Designing a minibinder for a Methylobacter acyl carrier protein

Our target is an acyl carrier protein from Methylobacter: MTPQAEHHLTRDHIFTVMQAQLKKLADSYETIPEEIHWSDSIMTDLGFDSITVVELCCAVEEALQIKELPLNQWLNEQSEKDGERYTIASFVDLVLSANAPH

We start from this 85-residue minibinder: SRIAELVEEILESDDLDEKVKLASEVIEIVNKVMEEGREPDISEKGINEVVNVLKEFSRKNPREAMFLYEELRPFLRYRRRLRRQ

Predicted structure:
Amino acid sequence: MTPQAEHHLTRDHIFTVMQAQLKKLADSYETIPEEIHWSDSIMTDLGFDSITVVELCCAVEEALQIKELPLNQWLNEQSEKDGERYTIASFVDLVLSANAPH
Amino acid sequence: SRIAELVEEILESDDLDEKVKLASEVIEIVNKVMEEGREPDISEKGINEVVNVLKEFSRKNPREAMFLYEELRPFLRYRRRLRRQ
């Protein structure tokens, strides 16, 4: 299988992959809600620390077979936001924008 | 081994700043060993201890922890590889 065969990513596909990876990461150290929502903060609502966010990033990259995401830039952007930060939706948008068709 | 000695020092320390320096050195050595195509001499328990130190640091110092993320990615990829075995 080649990475090129999966260039067309959708928000729903990324969300499904993220939910699977979040569940795998949480079992030993954190408890996540049974239902995960787009507006959930990965850190404050799901209880993940920034190290586990790096692990999530690695897991999503592997599952979707995509290039390294610009995680440090995204983390810095999120740390400076007023209001909702580190949401599922914002991470999905990171994945989409980093892999936008050219 | 050097990695094993560093992990033992982490386990014996009560000082988070010291633990972070030791954990960073473990990560650096592990990454170098892997870049050389060799298997690092570290157990899953040792890996988890390093990660736990960094998690504690990141909760207290989130912006300072960002400097570790580039070195941390290959280390965490290795951890993921071990868990799949």
């Amino acid at each position: 299988m080649t990475p090129q065969a999966e260039h067309h990513l959708t928000r729903d596909h990324i969300f499904t992959v993220m939910q699977a990876q979040l569940k795998k990461l949480a079992d030993s150290y954190e408890t996540i809600p049974e239902e995960i929502h787009w507006s959930d903060s990965i850190m404050t609502d799901l209880g993940f620390d920034s190290i586990t966010v790096v692990e999530l990033c690695c897991a999503v990259e592997e599952a979707l077979q995509i290039k390294e995401l610009p995680l440090n830039q995204w983390l810095n952007e999120q740390s400076e936001k007023d209001g909702e930060r580190y949401t599922i939706a914002s991470f999905v948008d990171l994945v989409l924008s980093a892999n936008a068709p050219h | 081994s050097r990695i094993a000695e560093l992990v033992e020092e982490i386990l014996e320390s009560d000082d988070l700043d010291e633990k972070v320096k030791l954990a960073s050195e473990v990560i650096e050595i592990v990454n170098k060993v892997m870049e050389e195509g060799r298997e690092p001499d570290i157990s899953e328990k040792g890996i988890n201890e390093v990660v736990n130190v960094l998690k504690e640091f990141s909760r207290k110092n989130p912006r300072e922890a960002m400097f570790l993320y580039e070195e941390l990615r290959p280390f965490l990829r290795y951890r993921r590889r071990l868990r799949r075995q």

The site centres on a target helix. At one end, Asp49 and Ser50 lead into the hydrophobic Ile51 and Val54. Further along, Cys58 and Ala59 lie among the acidic Glu55, Glu61 and Glu62, followed by a loop carrying Glu68 and a helical stretch with Leu71, Asn72 and Leu75. The binder faces this surface with its third and fourth helices.

All the structures and binding outcomes here are computed predictions, with nothing measured. Each step makes substitutions in the incumbent, the best binder so far.

Step 1. Mutant M66T/R80H shows diminished predicted binding. In the binder's fourth helix, His80 still rests on target Ala59 but loses arginine's salt bridge to target Glu62, while the shorter Thr66 only grazes target Asn76. The lost charge pair is a plausible cause, though either substitution could contribute.

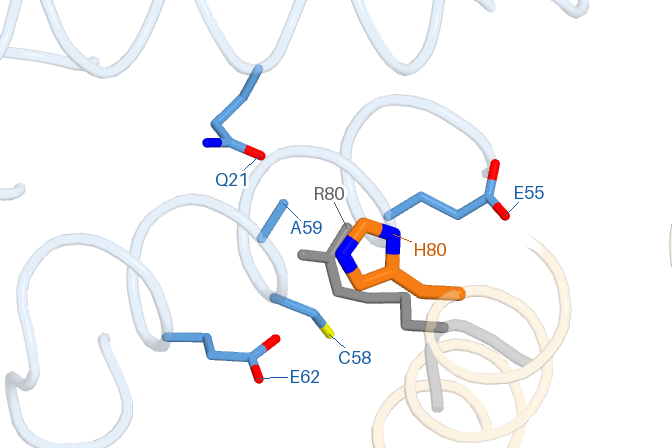
R80H near target Ala59 and Glu62, with the old side chain gray, the new one orange and target residues blue. Throughout, dashed lines are the polar contacts of just the one model drawn; the discussion ignores those that don't recur across predictions.

Step 2. The bottom line on R59E/L76Q is poorer predicted binding. Reversing the charge at position 59, in the third helix, removes a salt bridge to target Asp49. Binder Gln76 gains a hydrogen bond to the backbone of target Ile51 but gives up leucine's packing against target Val54, probably a poor trade.

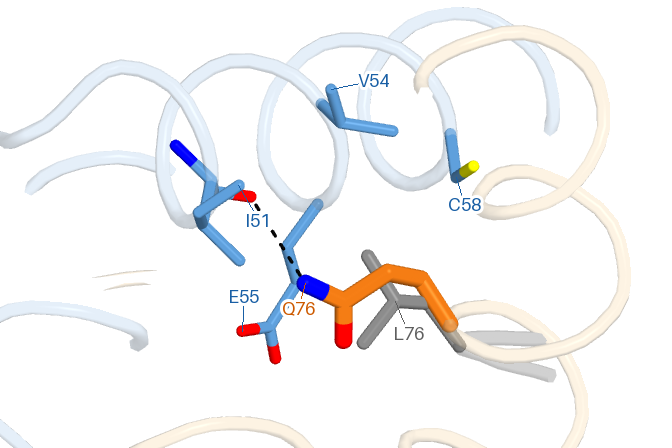
L76Q beside target Ile51, Val54 and Glu55.

Step 3. The effect of E70Y/R73M is reduced predicted engagement relative to the incumbent. Binder Arg73 pairs with target Glu61 and hydrogen-bonds to the backbone of target Leu69, whereas methionine offers only packing. Binder Tyr70 removes a negative charge near target Glu68, but also a hydrogen bond to target Asn72. Packing apparently cannot replace these polar links.

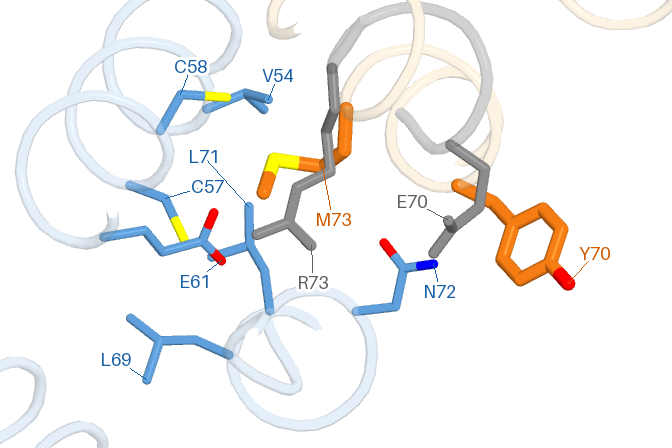
R73M and E70Y with target Cys58, Glu61, Leu69 and Asn72.

Step 4. All told, the R77K/R80K variant is predicted to bind more weakly. Both charges survive, yet binder Lys77 pairs with target Glu68 without reaching Glu61, and binder Lys80 keeps its bridge to target Glu62 but loses its packing. Arginine's broad guanidinium group seems to matter beyond its charge.

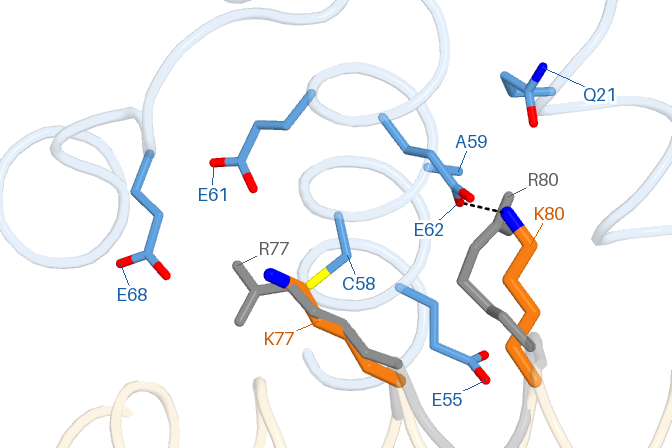
R77K and R80K facing target Glu61, Glu62 and Glu68.

Step 5. The binder with Y69L/E70A matches the incumbent in predicted binding, so we keep the starting design. The new leucine still covers target Ser50 and Val54, though no longer Leu75. Hydrogen bonds to target Ser50 and Asn72 disappear, suggesting that they are dispensable, or that removing the acid near target Glu68 compensates.

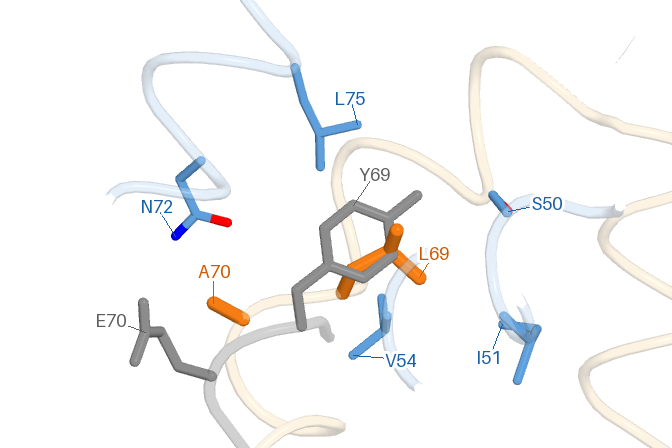
Y69L and E70A with target Ser50, Val54, Asn72 and Leu75.

Step 6. Mutant N48V/L76Y shows greatly diminished predicted binding. Binder position 48 has no lasting contact with the target in either form, and Tyr76 lies against target Val54 and Glu55 just as leucine does. The ring may be too bulky, but the contacts do not explain the drop.

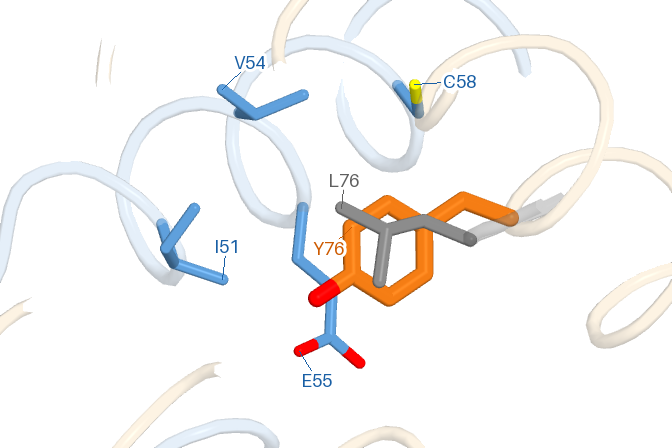
L76Y against target Val54 and Glu55.

Step 7. For R73E/L76M, the bottom line is poorer predicted binding. Binder Met76 keeps leucine's partners. Binder Glu73 gains a hydrogen bond to target Asn72, but loses the links to target Glu61 and Leu69 and sits close to target Glu68. Placing an acid among acids is the likelier problem.

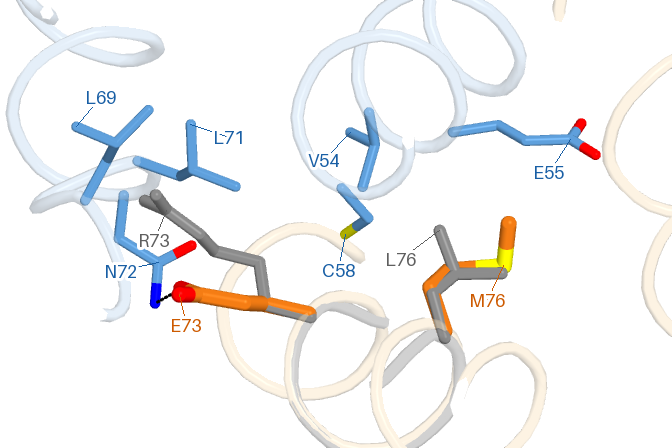
R73E and L76M near target Val54, Leu71 and Asn72, with the old binder superimposed on the new pose.

Step 8. Taken together, L72R/R79K is predicted to bind far more weakly. In the incumbent, Leu72 covers target Ile51 and Val54, while Arg79 engages target Tyr29 and Glu55. The variant cannot be placed reliably on the target, so we have no new contacts to read. A charge forced onto that hydrophobic patch is one possible cause.

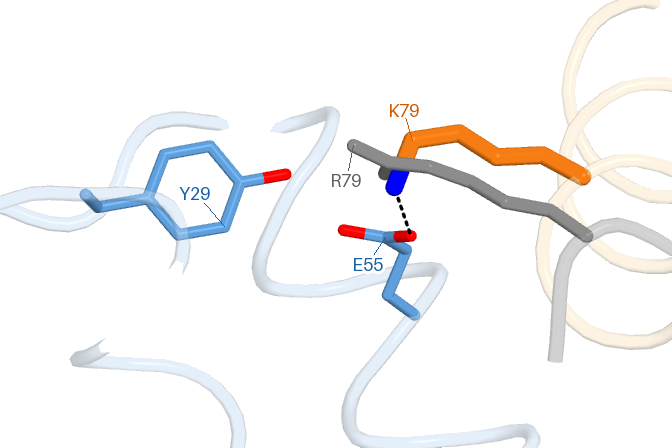
R79K with target Tyr29 and Glu55.

Step 9. The binder with L68F/L72V is predicted to outbind the incumbent, and we carry both substitutions forward. Binder Phe68, like the leucine before it, makes no stable target contact, and Val72 only brushes target Ile51 where leucine covers both Ile51 and Val54. These contacts leave the gain unexplained; perhaps the binder's helices settle differently.

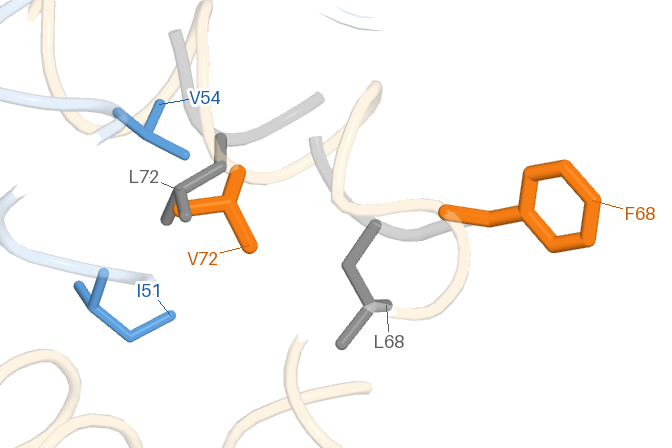
L72V and L68F with target Ile51 and Val54.

Step 10. Mutant V51I/R73H has diminished predicted binding against this new incumbent. Binder position 51 stays at the fringe. Binder Arg73 now bridges both target Glu61 and Glu68; histidine retains the packing and a hydrogen bond to Glu61, but loses the salt bridges and the backbone link. A shorter, mostly neutral side chain seems inadequate here.

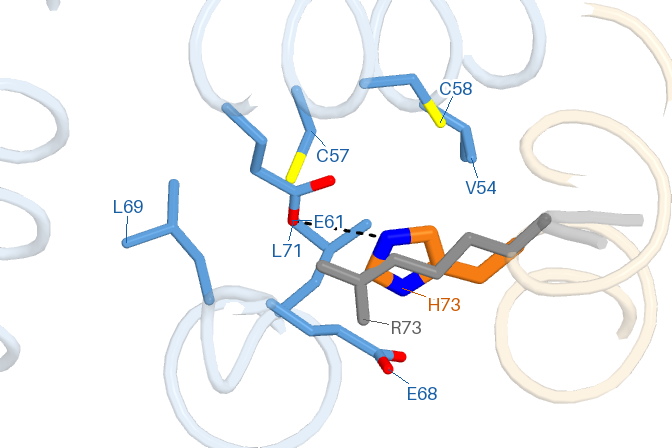
R73H among target Glu61, Glu68, Leu69 and Leu71.

Step 11. The verdict on V51N/E70D is much poorer predicted binding. Binder Asp70, a carbon shorter than glutamate, touches target Asn72 without the hydrogen bond, and binder Asn51 merely skims target Tyr29. Since step 5 loses the same bond at no net cost, these contacts hardly account for so large a fall.

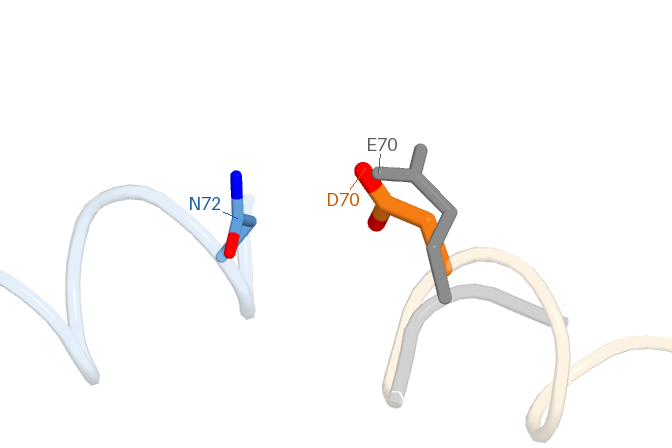
E70D beside target Asn72.

Step 12. The effect of S58R/A65H is sharply reduced predicted engagement. Binder Ser58 hydrogen-bonds to target Asp49, whereas arginine bonds to target Ser50 instead. Binder His65 loses alanine's faint contact with that serine. Both side chains grow, so crowding at this end of the site is a reasonable guess.

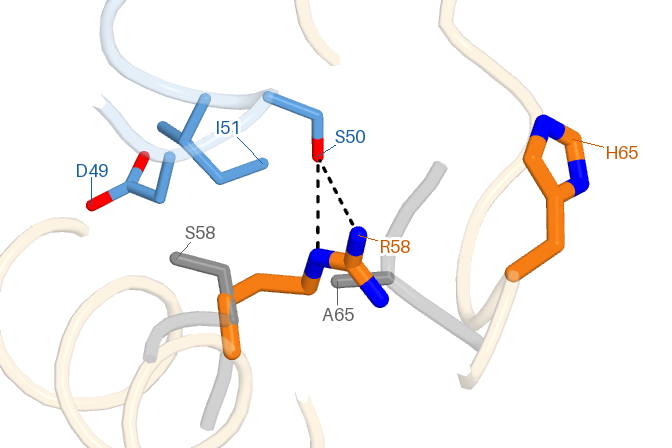
S58R and A65H near target Asp49, Ser50 and Ile51.

Step 13. All told, the R59I/R80F variant is expected to bind more weakly. Binder Ile59 loses the salt bridge to target Asp49, and Phe80 keeps target Ala59 while letting go of Glu62. As with histidine in step 1, a ring at position 80 appears to be no replacement for a charge pair.

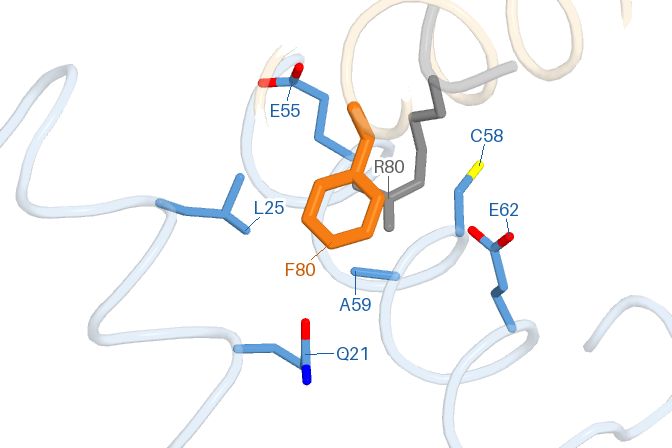
R80F near target Cys58, Ala59 and Glu62.

Step 14. The binder with L54K/R73A falls far below the incumbent in predicted binding. Alanine strips position 73 of its salt bridges, its backbone hydrogen bond and nearly all its packing. Binder Lys54 still meets target Ile51, but brings a charge to a hydrophobic contact. Both changes could be costly.

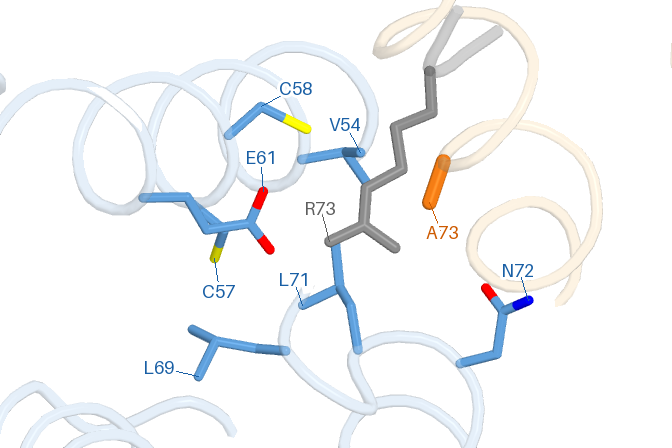
R73A with target Val54, Cys58, Glu61 and Leu71.

Step 15. Mutant K55Y/R83E shows greatly diminished predicted binding. Binder Tyr55 keeps lysine's packing against target Asp49 and Ile51 and adds a hydrogen bond to target Glu55, while position 83 has no persistent partner before or after. The contacts offer no explanation, but both substitutions make the binder more negative opposite an acidic surface.

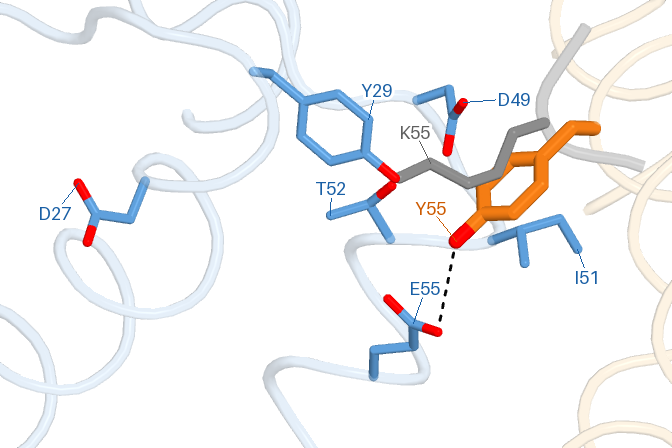
K55Y among target Asp49, Ile51 and Glu55.

Step 16. The bottom line on M66L/R77N is much poorer predicted binding. Binder Leu66 preserves methionine's contact with target Leu75. Binder Asn77 still touches target Cys58, but the salt bridges to target Glu61 and Glu68 are gone, which looks like the more important change.

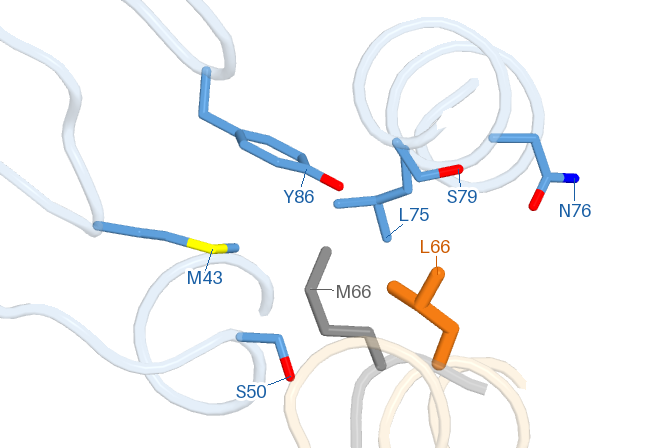
M66L near target Ser50, Leu75 and Asn76.

Step 17. With S24A/Y69F, predicted engagement is comparable to that of the incumbent, which stays. Binder position 24, in the second helix, is off the interface. Binder Phe69 reaches target Ser50, Ile51 and Leu75 as well as tyrosine's partner Val54. The hydroxyl again seems unnecessary, though the wider contact brings no evident gain.

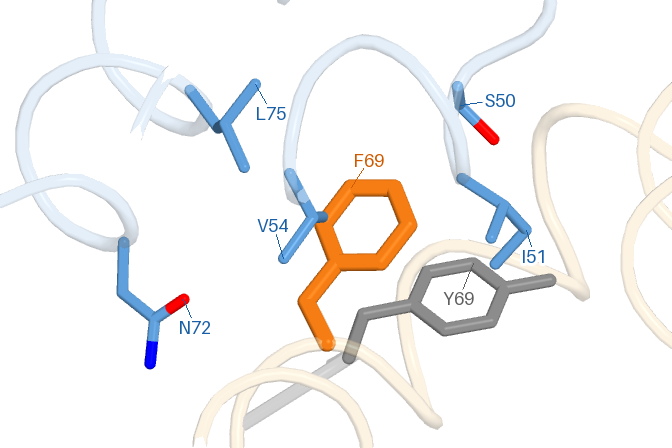
Y69F with target Ser50, Ile51, Val54 and Leu75.

Step 18. Overall, the R80Q/R84I variant is predicted to bind far more weakly. Both binder arginines form salt bridges with target Glu62. Gln80 retains only target Ala59, and Ile84 scarcely reaches the glutamate. Leaving that acid without either partner probably explains the loss.

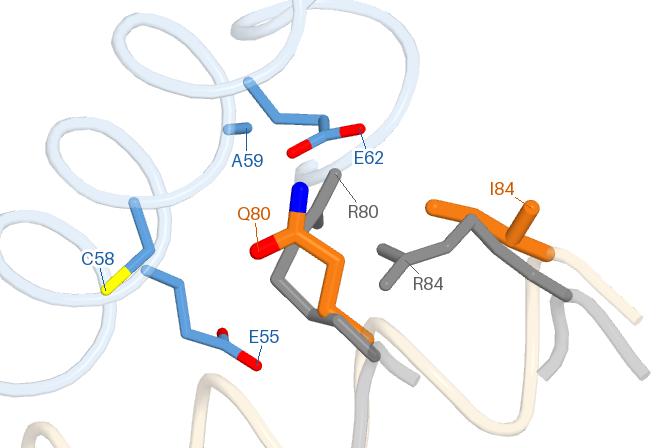
R80Q and R84I facing target Ala59 and Glu62.

Step 19. The binder with S58A/Y69I is predicted to outbind the incumbent, and replaces it. Binder Ala58 trades a hydrogen bond to target Asp49 for packing, and Ile69 adds target Ser50 and Leu75 to tyrosine's contact with Val54. Binder Lys55 also gains a salt bridge to target Glu55, and Met66 reaches target Ser50. Smaller side chains may let the helices seat better, but we cannot credit either substitution alone.

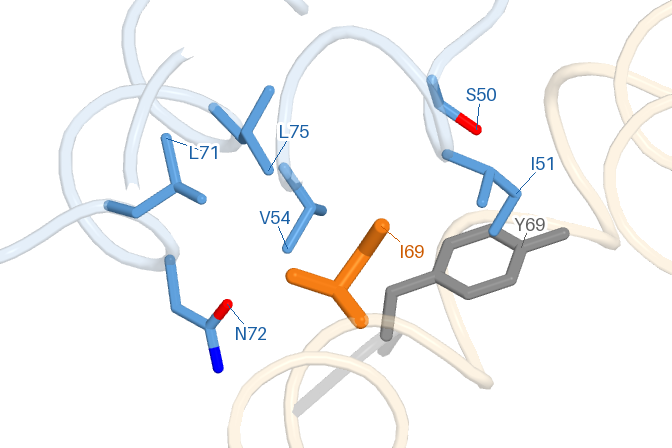
Y69I with target Ser50, Val54 and Leu75.

The best design overall carries S58A/L68F/Y69I/L72V, from steps 9 and 19, and its predicted binding is far better than that of the starting design.

Here is its sequence: SRIAELVEEILESDDLDEKVKLASEVIEIVNKVMEEGREPDISEKGINEVVNVLKEFARKNPREAMFFIEEVRPFLRYRRRLRRQ

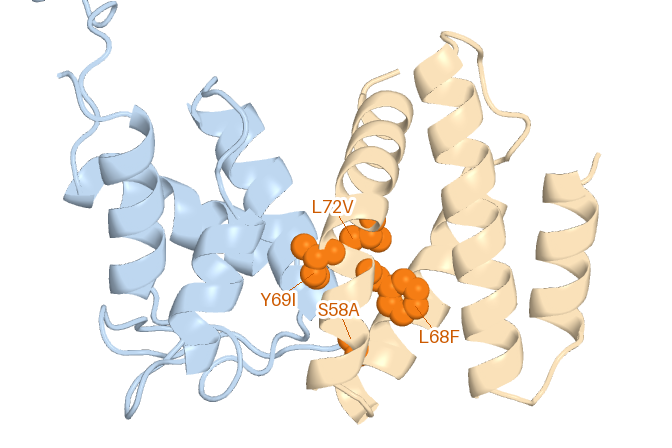
The whole final complex, with the target pale blue, the binder pale orange and side chains that differ from the start as orange spheres.

So what does this target want? The predictions favor a row of arginines along the binder's fourth helix. Arg73 and Arg77 pair with target Glu61 and Glu68, Arg80 and Arg84 with target Glu62, and Arg79, joined by Lys55 from the third helix, with target Glu55. Every variant replacing one of these fares worse, even with lysine in place of arginine, although each carries a second substitution.

Over target Ser50, Ile51, Val54 and Leu75, the predictions favor moderately sized hydrophobic side chains: binder Leu54, Met66, Ile69, Val72 and Leu76, together with a small Ala58 and, off the interface, Phe68. They argue against adding acids opposite this acidic site, putting charges on its hydrophobic patch, or introducing bulk at binder positions 58 and 76. What they favor is keeping the arginines and adjusting the nonpolar fit beside them.